A binder for this site must grip a partly nonpolar helix while accommodating the charged side chains around it and the exposed backbone of a nearby glycine-rich loop. Burying nonpolar surface is favorable, but burying a polar group without a partner carries a cost. The target is a sulfotransferase family protein from an unclassified Nocardioides, and the binder is a 63-residue helical minibinder. All structures and binding effects here are computed, and none has been tested experimentally.

Target sequence: MGRRSVYLHLGLAGSGGGFLETALPEHASALAAQGVAHPVVAADEMFRAAVEIRRDHRTWGYARRDVEGTWAAICRRVHQARSTVVLSQELLTACTADQADLLLDTLAGTEVHAVVTARRPDVERHEFTELTDRWRRALGRRNHLHTLVVPPYAEPLGWIWTELGALVGFDAAGLPLGADTAVAAFELSGRREQQRAEAAHQEVSAAARRPRRLFAR

Starting binder: SAFERIRRQLTPFLDRIGEESGDQEALDTAKGMYELLKDNPRKRNLVDALAEFIREREEALAR

Predicted complex (target, then binder):
């Protein structure tokens, strides 16, 4: 009895995998023709789902209602899919143990393959060991953790795309990345940095308007 | 400004593509992005930042 596979790219941010958030929906039809579903259909949907899981909506300037229910909607499509699923969101590496457990509970009935992309210096840091241990514990014996370490001198977007394709079961060479992939990844990253910066400014301004707590110890 | 914000974000993005000794890969990516966008008036600030990155890195490689 085989469980249907769900490949979930978690990050790391900065490893070169951020392009997947735009490349996967762009190639969704071609992936489906190869038996790989990417059931993410609305703008920023997987990002908002990860923000919901992380309980991080204030960091990004969202109201709770902007993110609430987003992961549930994606999960429904995952459970309705009749093929291997691939998802990507780099916010997920920072999930706490409780958040990772909740995420994996909602995917119960599937075989989850968590995928971490990293650079060589990353894998030598204790933070990486803590992250992979936390996710390995959440995944348990029935699910899997894969680490893709980008080699030195490899172009990271193309390398990650090829290795992810080999892992998931799609022909990356038939789905080439172009300069538009790099542009999309850069512009997305810039919008997210701006969004975070604006949210942080709003929080500072809102805190300055609130009365001081006179009875705080 | 929009140009300075884009410039500050672009350099680290391209440097992560090039890695420690892969300056040519960062340059090749920047050139591909430039060629795609060079006639797009909505992207003028990014095109200008790409041109500056390319010029600066070609000068550095020539030394």
């Amino acid at each position: 009895m085989g469980r249907r596979s769900v490949y979930l790219h978690l990050g790391l941010a900065g490893s070169g995998g951020g392009f997947l958030e735009t490349a996967l929906p762009e190639h969704a039809s071609a992936l489906a023709a190869q038996g790989v579903a990417h059931p993410v259909v609305a703008a920023d949907e997987m990002f908002r789902a990860a923000v919901e899981i992380r309980r991080d909506h204030r960091t990004w300037g969202y109201a709770r209602r902007d993110v609430e229910g987003t992961w549930a909607a994606i999960c429904r499509r995952v459970h309705q899919a009749r093929s291997t699923v691939v998802l990507s969101q780099e916010l997920l590496t920072a999930c706490t143990a409780d958040q990772a457990d909740l995420l994996l509970d909602t995917l119960a009935g599937t075989e989850v393959h968590a995928v971490v992309t990293a650079r060589r210096p990353d894998v030598e840091r204790h933070e990486f060991t803590e992250l992979t241990d936390r996710w390995r514990r959440a995944l348990g014996r029935r699910n899997h953790l894969h680490t893709l370490v980008v080699p030195p001198y490899a172009e990271p977007l193309g390398w990650i795309w090829t290795e992810l394709g080999a892992l998931v079961g799609f022909d990356a060479a038939g789905l080439p990345l172009g300069a538009d992939t790099a542009v999309a990844a850069f512009e997305l990253s810039g919008r997210r940095e701006q969004q975070r910066a604006e949210a942080a400014h709003q929080e500072v301004s809102a805190a300055a308007r609130r009365p001081r707590r006179l009875f705080a110890r | 400004s929009a140009f300075e914000r884009i410039r500050r974000q672009l350099t680290p993005f391209l440097d992560r593509i090039g890695e420690e000794s892969g300056d040519q890969e960062a340059l090749d990516t920047a050139k591909g992005m430039y060629e795609l966008l060079k006639d797009n008036p909505r992207k003028r600030n990014l095109v200008d930042a790409l041109a500056e990155f390319i010029r600066e890195r070609e000068e550095a490689l020539a030394r």

Initially, binder I6, Q9, L10, F13 and L46 gather around target F186. The binder's second helix lies against target A179, D180, A182 and V183, while binder K43 forms a salt bridge with target E187. All mutations are in the binder.

## Candidate 1: the first helix

Q9->R, F13->W and S21->N together are expected to enhance affinity. Like the glutamine, R9 touches target F186, but it adds a hydrogen bond to that residue's backbone and turns the hydrogen bond with target E193 into a salt bridge. The larger W13 ring covers target A182 as well as A185 and F186. N21 hydrogen-bonds to the backbone of target Y153 and A154, where serine only touched Y153. Any of these could contribute, and all are carried forward.

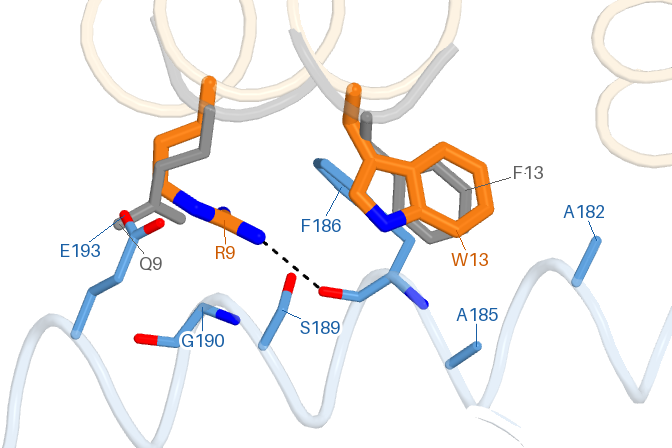
Q9->R and F13->W near target A182, A185, F186 and E193, with old side chains gray, new ones orange and target residues blue. Dashes in these pictures mark polar contacts in a single prediction; the text follows the consensus of the predictions, so the two can differ.

## Candidate 2: positions 13, 29 and 36

With W13->F, T29->V and L36->Y, predicted affinity is much lower than for the best design so far. No reliable bound structure emerges, so explanations rest on the old contacts. Phenylalanine may cover less of the target helix, while tyrosine may crowd target A179 and D180. T29 only grazed target A182.

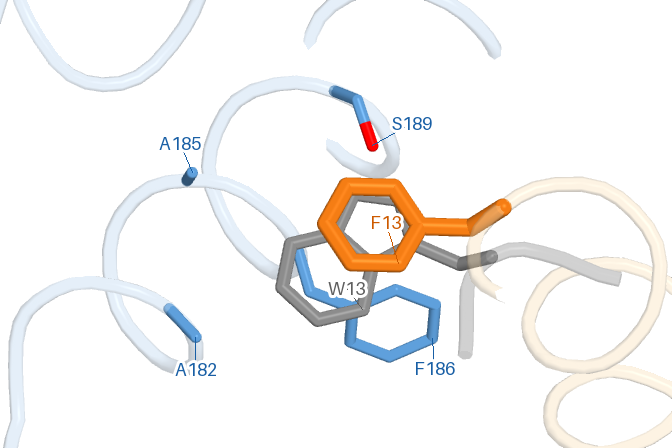
W13->F beside target A182, A185 and F186.

## Candidate 3: positions 13, 20, 21 and 25

The combination W13->I, E20->I, N21->K and E25->Y is predicted to impair binding severely. Its placement is uncertain. Isoleucine lacks the broad face that W13 lays on the target helix, and lysine may not reproduce the backbone hydrogen bonds of N21. Contacts of E20 with target P121 and P152, and of E25 with target E155, are also at stake.

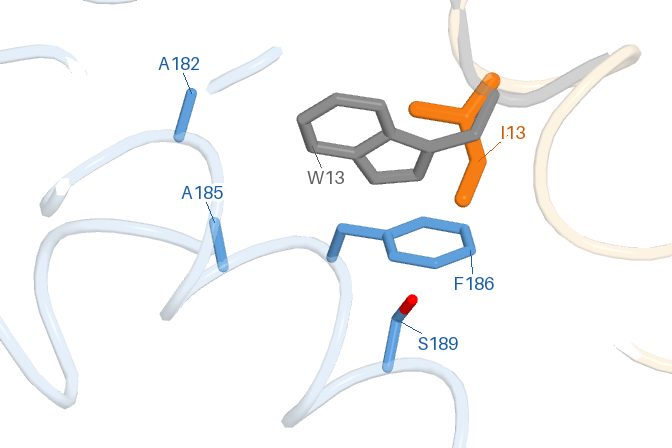
W13->I overlaid on the earlier pose, near target A182, A185 and F186.

## Candidate 4: across two helices

W13->I, M33->F and L36->R are expected to reduce affinity sharply. Again no dependable pose results. Besides losing the tryptophan ring, the binder trades flexible methionine for a rigid ring against target A182 and V183. Arginine could in principle pair with target D180, but its individual effect is hidden.

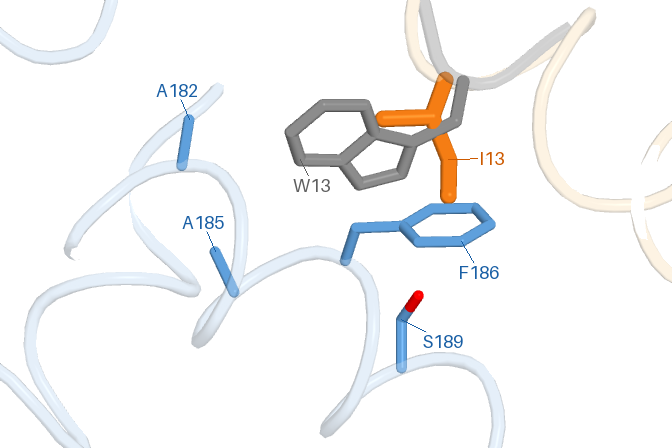
W13->I superimposed on the earlier pose, with target A182, A185 and F186.

## Candidate 5: nonpolar shapes

Predicted affinity falls steeply with I6->M, L10->V, I17->L and G32->L. The complex cannot be modeled convincingly. Binder I6 and L10 touched target F186, I17 touched target P156, and G32 lay near target A179. Valine may be too short, or leucine too bulky in place of glycine: nonpolar side chains still have to fit.

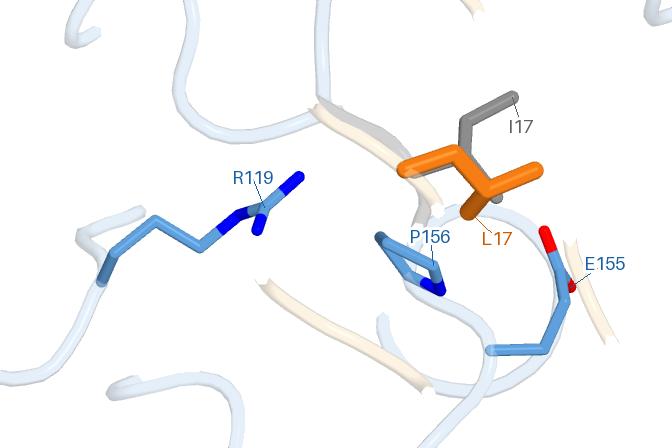
I17->L placed on the earlier pose, near target R119, E155 and P156.

## Candidate 6: polar to aliphatic

R9->L, E20->I and N21->I are predicted to impair binding greatly. No trustworthy pose is found. The new side chains cannot make the salt bridge or hydrogen bonds supplied by R9 and N21, and they apparently offer too little in exchange.

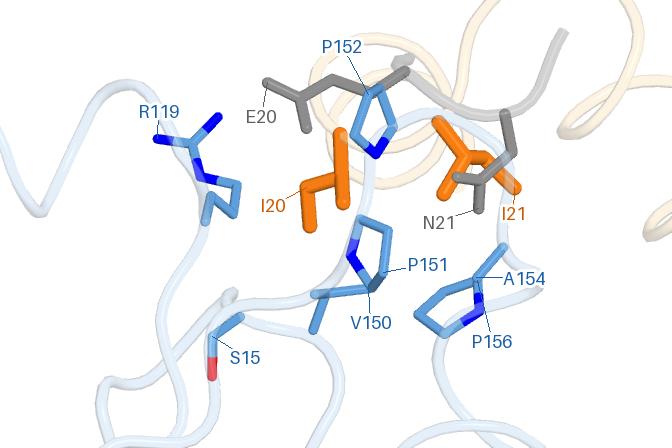
N21->I and E20->I near target R119, P152, A154 and P156.

## Candidate 7: along the first helix

For R9->Q, I17->V, E20->Q and N21->F, predicted affinity is far lower. The binding geometry is unresolved. Binder positions 9 and 20 lose their charges, position 21 loses its hydrogen-bonding group, and position 17 shrinks beside target P156. Their effects cannot be separated.

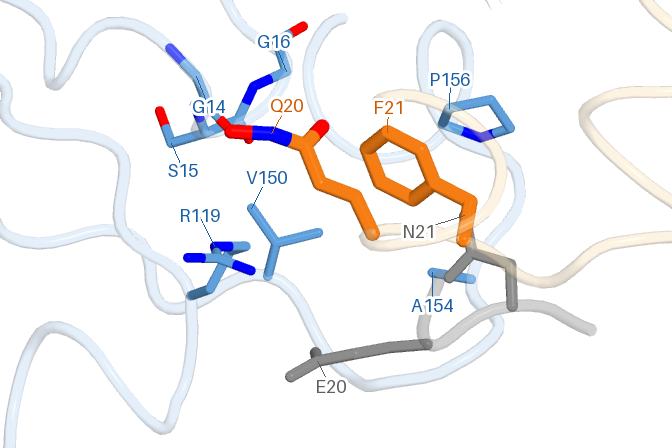
N21->F and E20->Q near target S15, R119, A154 and P156.

## Candidate 8: positions 18, 21, 25 and 36

G18->A, N21->F, E25->F and L36->K are expected to enhance affinity greatly. The binder shifts on the target. F21 exchanges the asparagine's hydrogen bonds for nonpolar contact with target P156 and L157. F25 keeps contact with target E155, removes a potentially repulsive charge and also reaches L157. K36 adds a salt bridge to target D180, which leucine could only touch. Position 18 has no persistent contact before or after, though alanine generally favors helices.

In the new pose, binder W13 and I17 reach target F19, and the backbone hydrogen bond to target R119 passes from binder R16 to E19. Binder I6 pulls away from target F186, and R16 from target G14. Since N21->F also appears in candidate 7, its value probably depends on its neighbors. This becomes the best design so far.

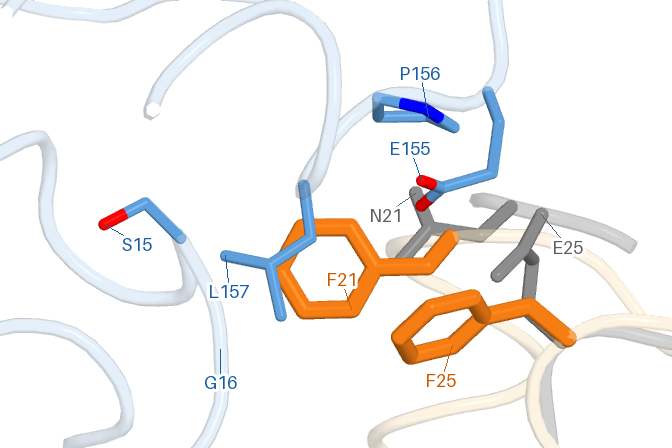
N21->F and E25->F near target E155, P156 and L157, with the old binder laid onto the new pose.

## Candidate 9: positions 9, 20 and 21

A large drop in predicted affinity follows R9->Y, E20->R and F21->L. There is no credible pose to inspect. E20 had hydrogen-bonded to the backbone of target G16, and arginine reverses its charge near target R119, possibly causing repulsion. Leucine may also cover target P156 and L157 less well, while tyrosine may fit poorly against target F186 and G190.

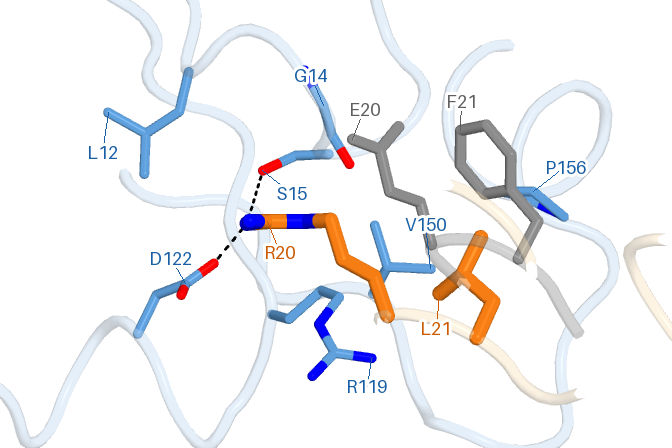
E20->R and F21->L near target G14, S15, R119 and P156.

## Candidate 10: positions 9, 16 and 17

R9->K, R16->E and I17->V are predicted to improve binding. K9 retains contact with target F186, leaves G190 and hydrogen-bonds to Q194. Whereas R16 only brushed target S189, E16 rests against target G16 and hydrogen-bonds to the backbone of target G17. A carboxylate suits the exposed backbone NH groups of such a loop, which may explain part of the gain. V17 preserves the isoleucine's contact with target F19. All three are kept.

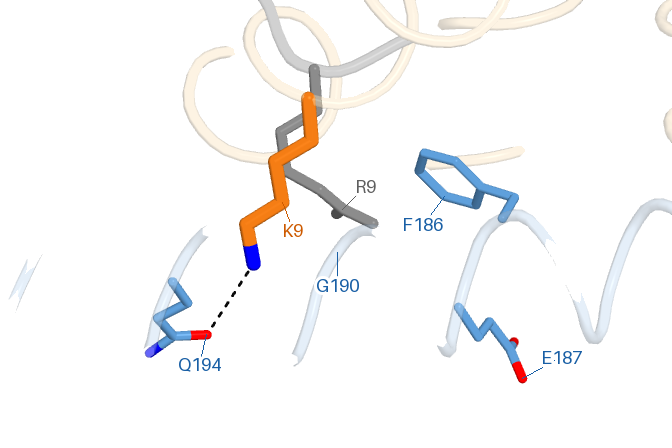
R9->K beside target F186, G190 and Q194.

## Candidate 11: positions 6, 20 and 25

With I6->A, E20->A and F25->Y, predicted affinity is lower. Alanine cannot maintain the hydrogen bond that E20 now makes to the backbone of target G14, although it touches target S15 and bonds through its own backbone to target R119. Binder E16 also loses its loop contacts, and V17 loses target F19, suggesting a wider loosening. Y25 adds target P156 to its contacts, while position 6 gives up only a marginal touch on target F186.

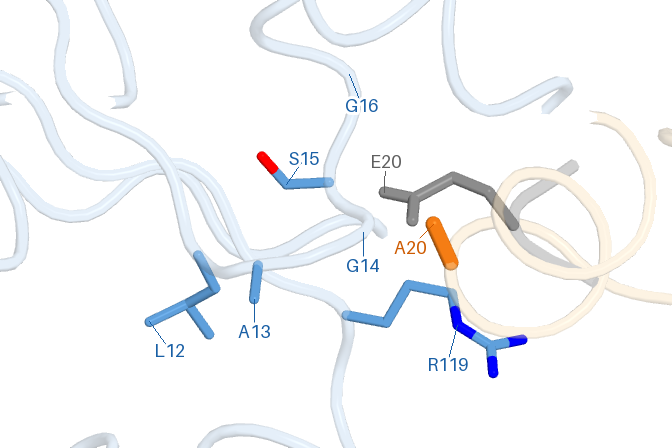
E20->A beside target G14, S15, G16 and R119.

## Candidate 12: around the interface

V17->T, E20->R, F25->A and K43->I are expected to reduce affinity substantially. The pose is indeterminate. These mutations put a hydroxyl beside target F19, reverse a charge at the glycine-rich loop, remove a ring from target L157 and rule out the salt bridge to target E187. Each is a plausible cost.

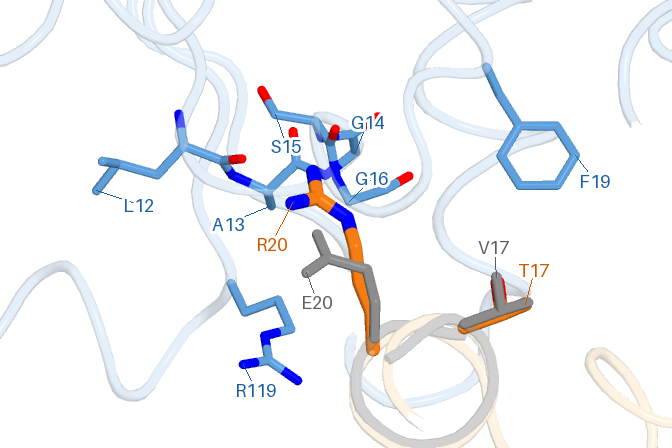
E20->R and V17->T overlaid on the earlier pose, near target G14, G16, F19 and R119.

## Candidate 13: positions 9, 13 and 19

Predicted binding is much weaker with K9->Q, W13->T and E19->Q. No convincing complex forms in the model. W13 had spanned target F19, A182, A185 and F186 and hydrogen-bonded to the backbone of target G17, a reach threonine cannot match. K9's bond to target Q194 is also at risk, whereas binder E19 had only slight contact with target R119.

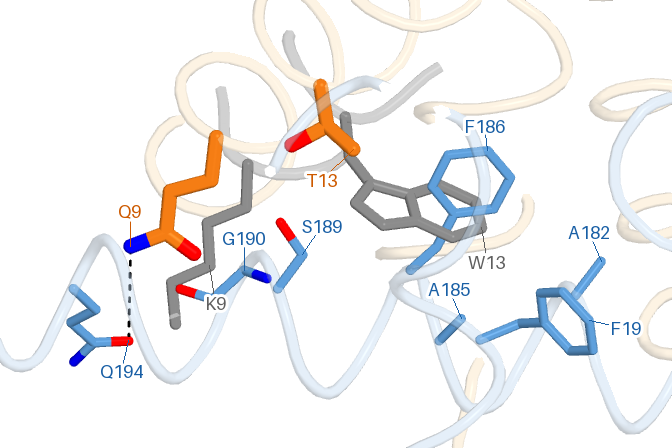
W13->T and K9->Q near target F19, A185, F186 and Q194.

## Candidate 14: positions 9, 12, 13 and 36

K9->Q, P12->A, W13->F and K36->L leave predicted affinity essentially unchanged. F13 still touches target G17, F19, A185 and F186, but loses A182 and the hydrogen bond. Q9 and L36 stay in contact, without the bond to target Q194 or the salt bridge to D180. These polar interactions therefore seem dispensable here, unless alanine at position 12 compensates by steadying the helix; neither it nor the proline has a lasting target contact. The mutations are not retained.

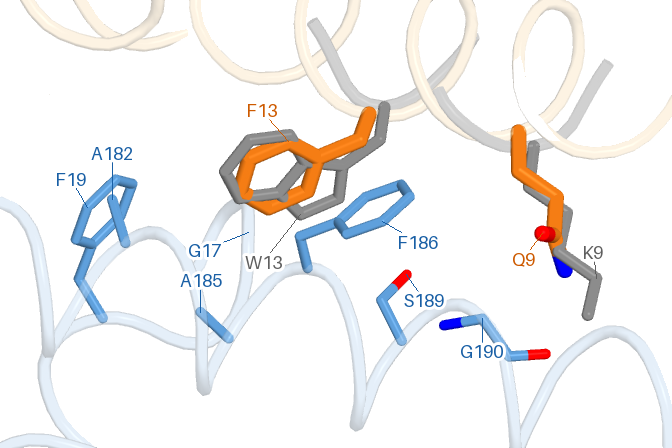
W13->F and K9->Q near target G17, F19, A185 and F186.

## Candidate 15: positions 10, 13 and 25

L10->I, W13->F and F25->E are predicted to impair binding markedly. No reliable pose is obtained. Because candidate 14 tolerates F13, suspicion falls on the other mutations or the combination. Glutamate replaces the ring against target L157 and may repel target E155, while beta-branched isoleucine may fit target F186 less well than leucine.

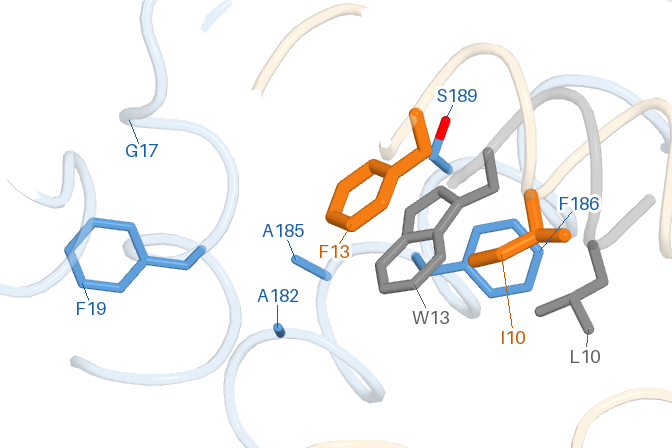
W13->F and L10->I near target F19, A185 and F186.

## What the target asks of a binder

Candidate 10 is the best overall, with a confidently modeled interface and much higher predicted affinity than the starting design.

Final binder: SAFERIRRKLTPWLDEVAEEFGDQFALDTAKGMYEKLKDNPRKRNLVDALAEFIREREEALAR

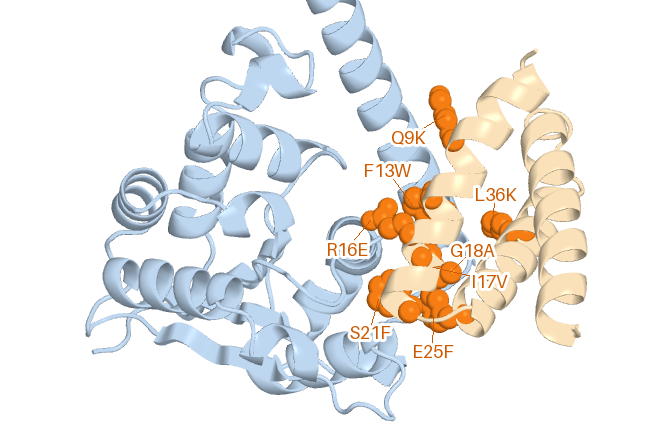
The final complex, with the target pale blue, the binder pale orange and side chains that differ from the start as orange spheres.

Because mutations come in groups, individual preferences remain inferences. The predictions favor an aromatic ring, tryptophan or phenylalanine, at binder position 13, spanning target F19 and the helix around F186. Nonpolar binder L10, M33, L37 and L46 cover that helix, and V17 meets target F19. Phenylalanines at binder positions 21 and 25 suit the patch around target P156 and L157, while glutamates at binder positions 16 and 20 suit the backbone of the glycine-rich loop.

Binder K43 and K36 complement target E187 and D180, although positions 36 and 9 appear to allow some uncharged substitutes. The predictions disfavor combinations that put a nonaromatic residue at binder position 13, replace E20, introduce beta branching at position 10, or exchange the ring at position 25 for a small or acidic side chain.